The target was acylphosphatase (acyP) from Lacticaseibacillus paracasei.

Target sequence: MVKLAKQIVVRGRVQGVGFRWATKMIADNLDISGTIENRSDGSVFIQAAGEPLNLAKFVAKVKAGPNPYANVSTYEEQPLEDVPNFRGFQVTG

Starting nanobody, numbered sequentially along the chain: QVQLVESGGGVVQPGRSLRLSCAASGFTFSSEDMGWYRQAPGKQRELVASISDSGGYTNYADSVKGRFTISRDNSKNTMYLQMNSLKPEDTAVYYCAKELFKGSTTYTDYWGQGTQVTVSS

Computed backbone of the complex, before any changes:
Amino acid sequence: MVKLAKQIVVRGRVQGVGFRWATKMIADNLDISGTIENRSDGSVFIQAAGEPLNLAKFVAKVKAGPNPYANVSTYEEQPLEDVPNFRGFQVTG
Amino acid sequence: QVQLVESGGGVVQPGRSLRLSCAASGFTFSSEDMGWYRQAPGKQRELVASISDSGGYTNYADSVKGRFTISRDNSKNTMYLQMNSLKPEDTAVYYCAKELFKGSTTYTDYWGQGTQVTVSS
């Protein structure tokens, strides 16, 4: 079974708006594993792994803003070549 | 179990100030975005202000910008709402909440019982 993994940094109105928990709901529904955390520079950092089609859907929903109060102004991603063995999708920080 | 207890409401004249407090327990307060919501009679519950887990980033409804200030003290597991220049339209029950925007707004595990703020002459 082929899984892809990405690390993602988003900026904008992404902290203090429930971004992490809305993103977790999306990830759980799409069977995406990984982590999400608020960073001290105001960004949100995500590691996400899953089936290619579901990961693409996850990315699209994150870019669009996972709830009505979030606004993603910048989106950056990099592939993760070594896919970690994530246990579900966790809010880590 | 999650508990959120609001306090500090009351009846005040327009132009006066109130400070609301939210005492939190039953979860790791310092790891959660938090917010204040309000519900006026006959209206839907609306977000007033929110604050990131560290306290470094805040958001406000347009109707309260410049008048209300949200803050938190993670060492005391407490969130605050300083409400200045109060107007009659601020009259509502004010609720603190964790896990902002998680599904239905009717989940009691994510809301306190509320504190009444009444602004009238």
């Amino acid at each position: 079974m082929v899984k892809l993994a990405k690390q993602i940094v988003v900026r904008g109105r992404v902290q203090g708006v429930g971004f992490r928990w809305a993103t977790k709901m999306i990830a759980d529904n799409l069977d995406i594993s990984g982590t999400i955390e608020n960073r001290s520079d105001g960004s949100v950092f995500i590691q996400a792994a899953g089936e290619p089609l579901n990961l693409a859907k996850f990315v699209a929903k994150v870019k669009a803003g996972p709830n009505p109060y979030a606004n993603v102004s910048t989106y950056e991603e990099q592939p993760l070549e070594d896919v970690p063995n994530f246990r579900g999708f966790q809010v880590t920080g | 179990q999650v508990q959120l207890v609001e306090s500090g409401g009351g009846v005040v004249q327009p132009g006066r100030s109130l400070r609301l407090s939210c005492a939190a327990s039953g979860f790791t307060f310092s790891s959660e975005d938090m917010g204040w919501y309000r519900q006026a009679p006959g209206k839907q519950r609306e977000l007033v202000a929110s604050i990131s887990d560290s306290g470094g980033y805040t958001n406000y409804a347009d109707s309260v910008k410049g008048r209300f200030t949200i803050s938190r003290d993670n060492s005391k597991n407490t969130m605050y709402l300083q409400m200045n220049s109060l107007k009659p339209e601020d009259t509502a029950v004010y609720y603190c909440a964790k896990e902002l925007f998680k599904g239905s707004t009717t989940y009691t595990d994510y809301w306190g019982q509320g504190t009444q703020v009444t602004v009238s002459s």

All structures and binding effects described here were model predictions, and experiments might show something different.

Round 1 made two mutations in the binder's CDR1, S to H at position 31 and D to S at position 33. Modelled in complex with the target, this variant was seemingly a weaker binder than the start. Neither design could be placed reliably on the target, so no contacts explained the decline, and the effects of the two mutations could not be separated. The start remained the running best.

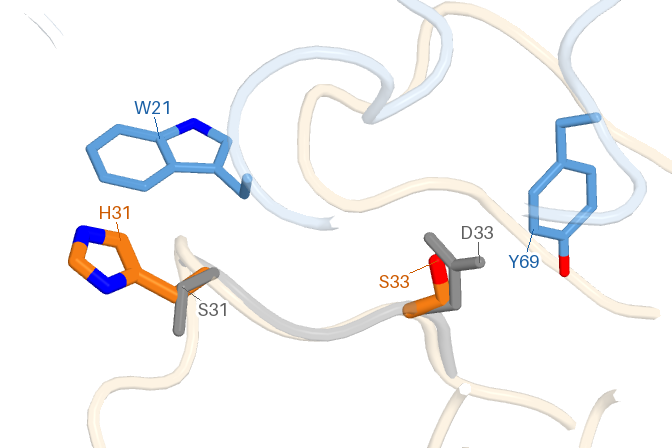
S to H at position 31 and D to S at position 33, with the old binder laid onto the new pose, old side chains in gray, new ones in orange and target W21 and Y69 in blue. Each close-up shows one of several predicted models, with close polar atoms joined by dashes; the text goes by what most predictions agree on, which may be fewer bonds.

Round 2 combined S to Q at position 31 with S to N at position 50, in CDR2. In this variant, the binder's predicted hold on the target was weaker. Both mutations replaced a small hydroxyl side chain with a larger amide, but without a dependable pose before or after, the cause stayed unknown. Neither was kept.

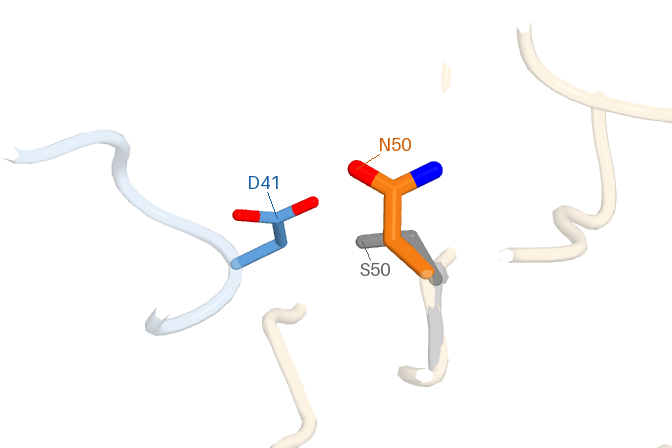
S to N at position 50 and target D41, with the old binder laid onto the new pose.

Round 3 paired S to R at position 31 with E to D at position 99, in CDR3. Predicted binding of the target improved. Where the start had lacked a credible pose, this variant had one: the backbone of binder R31 formed a hydrogen bond with target R20, and binder D99 rested against target W21. The shorter acid may have fitted better beside the tryptophan, or the long arginine may have helped, but neither mutation was tested alone. Both were carried into the new running best.

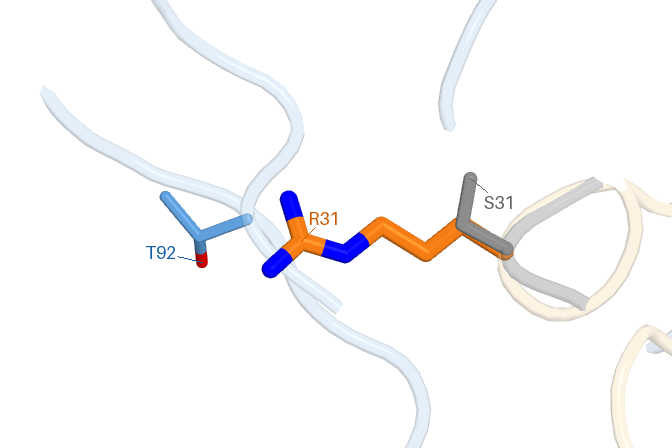
S to R at position 31, shown with target T92.

Round 4 changed S to Y at position 50. The modelled variant appeared to be a far weaker binder than the running best. Binder S50 had made a hydrogen bond to the backbone of target G16, whereas the tyrosine variant had no trustworthy placement. Both side chains carry a hydroxyl, but tyrosine holds it at the far end of a bulky ring, for which there was probably no room so close to the target's main chain. Serine was retained.

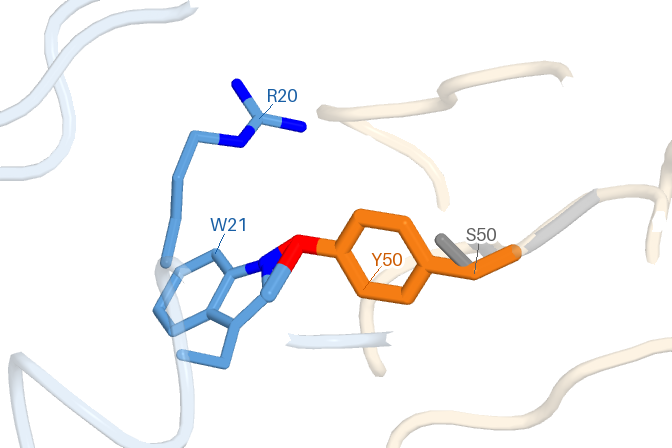
S to Y at position 50 and target R20 and W21, with the old binder superimposed on the new pose.

Round 5 changed E to Y at position 32, in CDR1. The binder's computed hold on the target was far stronger. Binder E32 had formed a hydrogen bond with target W21, and Y32 instead lay against that residue. Next door, the backbone hydrogen bond of binder R31 moved from target R20 to W21, and R31 also bonded to the backbone of target V91. Binder L100 gained contact with target Y69, while binder S52 lost contact with target Q15. An aromatic ring plausibly suited the broad tryptophan surface better than a carboxylate, which is costly to shield from water, although the surrounding adjustments may have contributed. Y32 joined the running best.

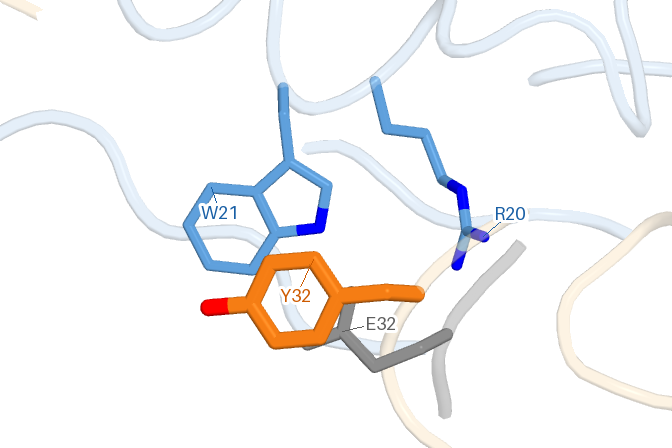
E to Y at position 32, shown with target R20 and W21.

Round 6 changed K to E at position 102, in CDR3. Predicted binding remained comparable. Binder K102 had only grazed target Y69, whereas E102 settled against target N67 and P68. Binder S52 regained target Q15, binder N59 formed a hydrogen bond to the backbone of target G16, and the backbone of binder F101 bonded to target Y69. In exchange, target W21 lost its bond to the binder's R31 backbone and its packing with Y32, and binder D33 no longer pressed against target G18. Gains and losses seemed to cancel, and the running best kept its lysine.

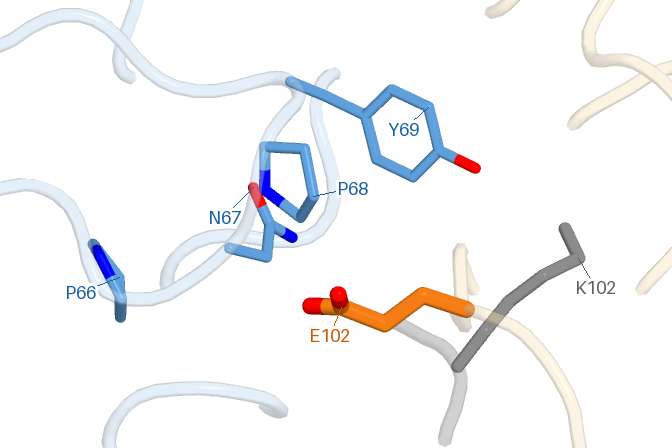
K to E at position 102, shown with target P66, N67, P68 and Y69.

Round 7 changed N to Q at position 59, in CDR2. In the modelled complex, this variant was seemingly a weaker binder. Both amides leaned on target R13, so the local contact did not explain the difference. Elsewhere, hydrogen bonds disappeared between the binder's R31 backbone and target W21, and between binder Y57 and the backbone of target S40. The extra methylene may have nudged the binder out of register. The mutation was dropped.

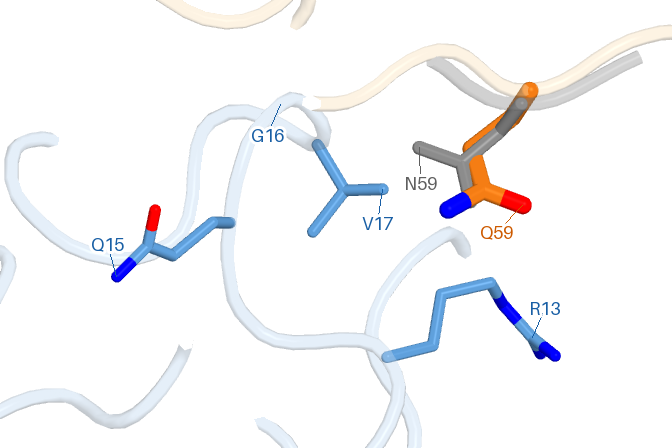
N to Q at position 59, shown with target R13, Q15, G16 and V17.

Round 8 changed D to N at position 33. The binder's expected hold on the target was far weaker. Binder D33 had nestled against target G16 and G18, formed hydrogen bonds with the backbone of G16, V17 and G18, and made a salt bridge with target R20. With asparagine, no convincing pose remained. The two side chains are nearly the same size, so the loss pointed to chemistry: a carboxylate can accept hydrogen bonds from a row of backbone NH groups while pairing with arginine, whereas an amide lacks the charge and replaces an acceptor with a donor. D33 stayed.

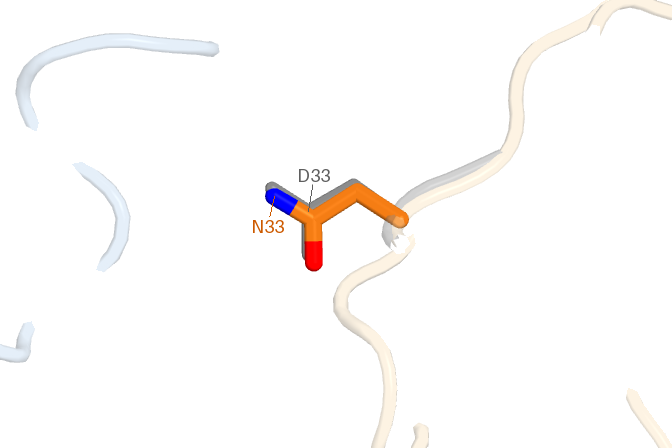
D to N at position 33, with the old binder laid onto the new pose and no target residue near enough to draw.

Round 9 changed K to Y at position 102. Computed binding of the target improved. In place of lysine's glancing contact with target Y69, binder Y102 packed against target N67 and P68, although the binder's framework residue Y37 lost its packing with Y69. Glutamate had reached the same residues in round 6 without a net benefit, so reaching them was apparently not enough. An aromatic ring, which often pairs well with proline, probably made better use of that surface. This variant became the running best.

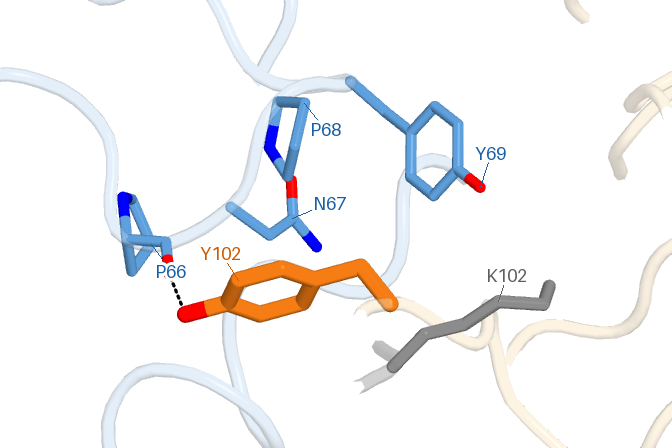
K to Y at position 102, shown with target P66, N67, P68 and Y69.

Round 10 combined I to T at position 51, in CDR2, with D to I at position 99. Modelled with the target, the variant appeared to bind far more weakly. Binder I51 had only brushed target G16, and binder D99 had lain against target W21; afterward, the binder's position was uncertain. Isoleucine may have been a poor substitute for the small acid, or threonine may have disturbed the support of CDR2. The pair could not be disentangled, and both were discarded.

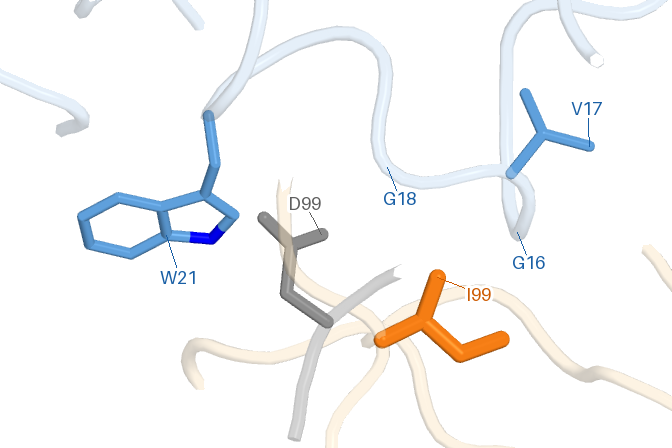
D to I at position 99, shown with target G16, V17, G18 and W21.

Round 11 changed D to H at position 99 alone. The binder's predicted hold on the target was far weaker. The contact between binder D99 and target W21 gave way to an unreliable pose. Although a ring beside W21 had helped at position 32, this one did not at position 99, which suggested a need for small size, negative charge or both. The running best kept D99.

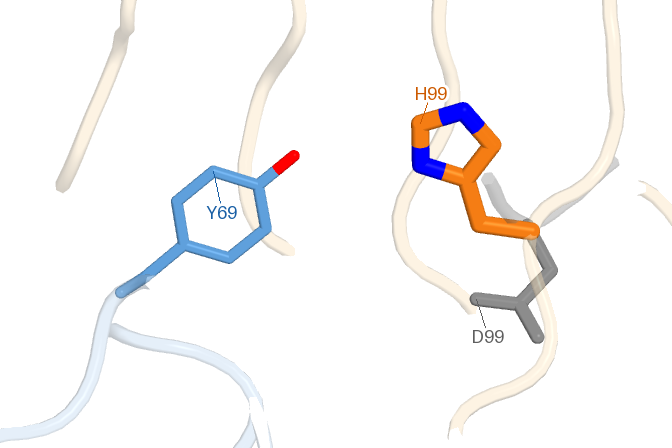
D to H at position 99 and target Y69, with the old binder superimposed on the new pose.

Round 12 changed D to F at position 53, in CDR2. Predicted binding deteriorated sharply. Binder D53 had made a salt bridge with target R20 and a hydrogen bond with target N38, and the F53 variant could not be positioned with any assurance. Phenylalanine could supply neither interaction, and its nonpolar bulk was probably ill suited to this polar patch. Aspartate was retained.

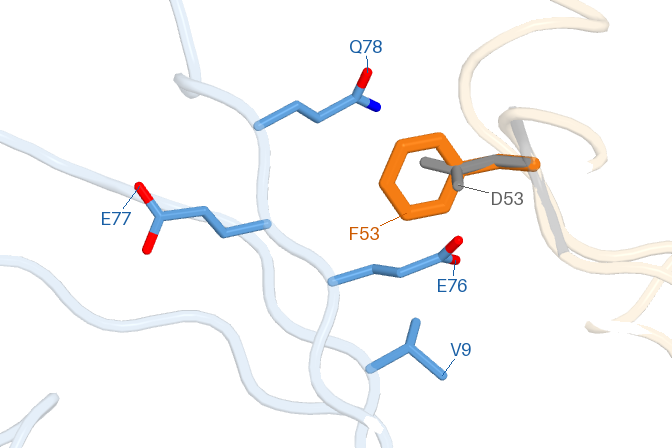
D to F at position 53 and target V9, E76, E77 and Q78, with the old binder laid onto the new pose.

Round 13 changed N to K at position 59. The modelled variant was seemingly a far weaker binder. In the running best, binder N59 lay against target R13 and by now also formed a hydrogen bond to the backbone of target G16. Lysine left no well-defined pose. Together with round 7, this suggested that a longer side chain fitted poorly here, and that a positive charge beside the arginine added a further penalty. N59 stayed.

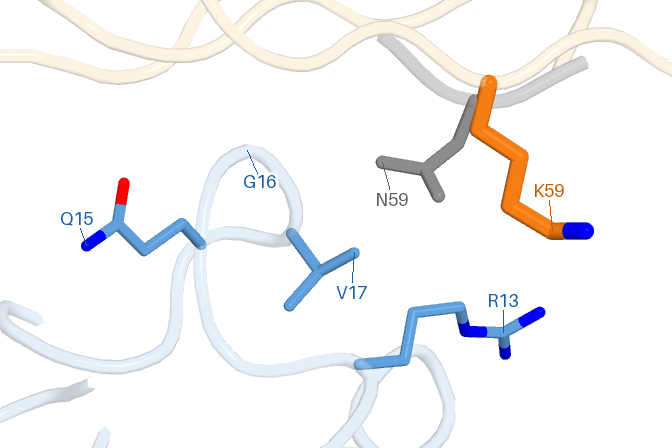
N to K at position 59, shown with target R13, Q15, G16 and V17.

Round 14 changed L to F at position 100, in CDR3. The binder's computed hold on the target was far weaker. Binder L100 had packed against target V17 and Y69, and F100 touched these as well as G16 and G18. Binder R31 and Y37 gained packing with target W21 and Y69, respectively, while binder Y102 left target P68 and bonded to the backbone of target G18. These contacts did not readily explain so large a decline. The ring may have crowded the glycine-rich loop held by binder D33, and a longer list of contacts need not mean a better fit. Leucine was kept.

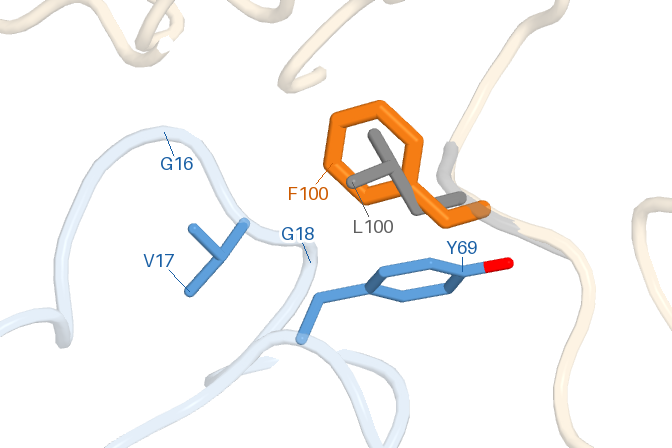
L to F at position 100, shown with target G16, V17, G18 and Y69.

The best design overall was the round 9 variant, which carried S to R at position 31, E to Y at position 32, E to D at position 99 and K to Y at position 102. It was predicted to bind far better than the start, although its modelled interface was only moderately certain.

Final sequence: QVQLVESGGGVVQPGRSLRLSCAASGFTFSRYDMGWYRQAPGKQRELVASISDSGGYTNYADSVKGRFTISRDNSKNTMYLQMNSLKPEDTAVYYCAKDLFYGSTTYTDYWGQGTQVTVSS

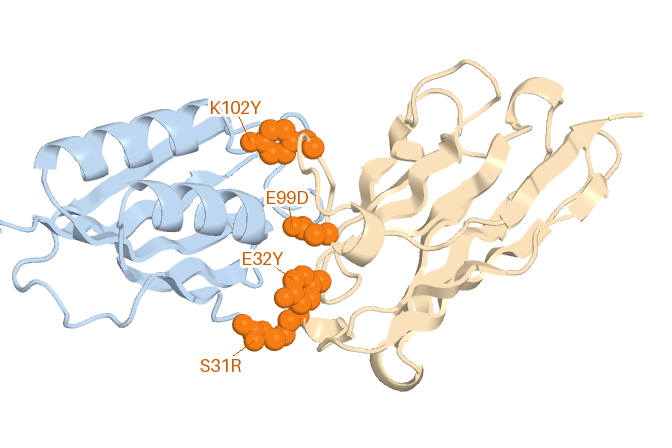
The whole final complex, with the target in pale blue, the binder in pale orange and the side chains that differ from the start as orange spheres.

The predictions favored short polar side chains facing the target's glycine-rich loop and R20. Binder D33 engaged both the loop backbone and that arginine, binder D53 paired with target R20 and N38, and binder S50 and N59 bonded to the backbone of target G16. Around this center, they favored tyrosine at binder position 32 against target W21 and at position 102 against target N67 and P68, with aspartate at 99 beside W21 and leucine at 100 against target V17 and Y69. Binder R31 reached the backbone of target V91, binder Y57 met target Q15 and G42, and binder Y37, L47 and F101 surrounded target Y69, though none of these was tested alone. The predictions argued against giving up the acids at binder positions 33, 53 and 99, placing a bulky ring at 50 or 100, and using a longer side chain at 59, especially a positively charged one.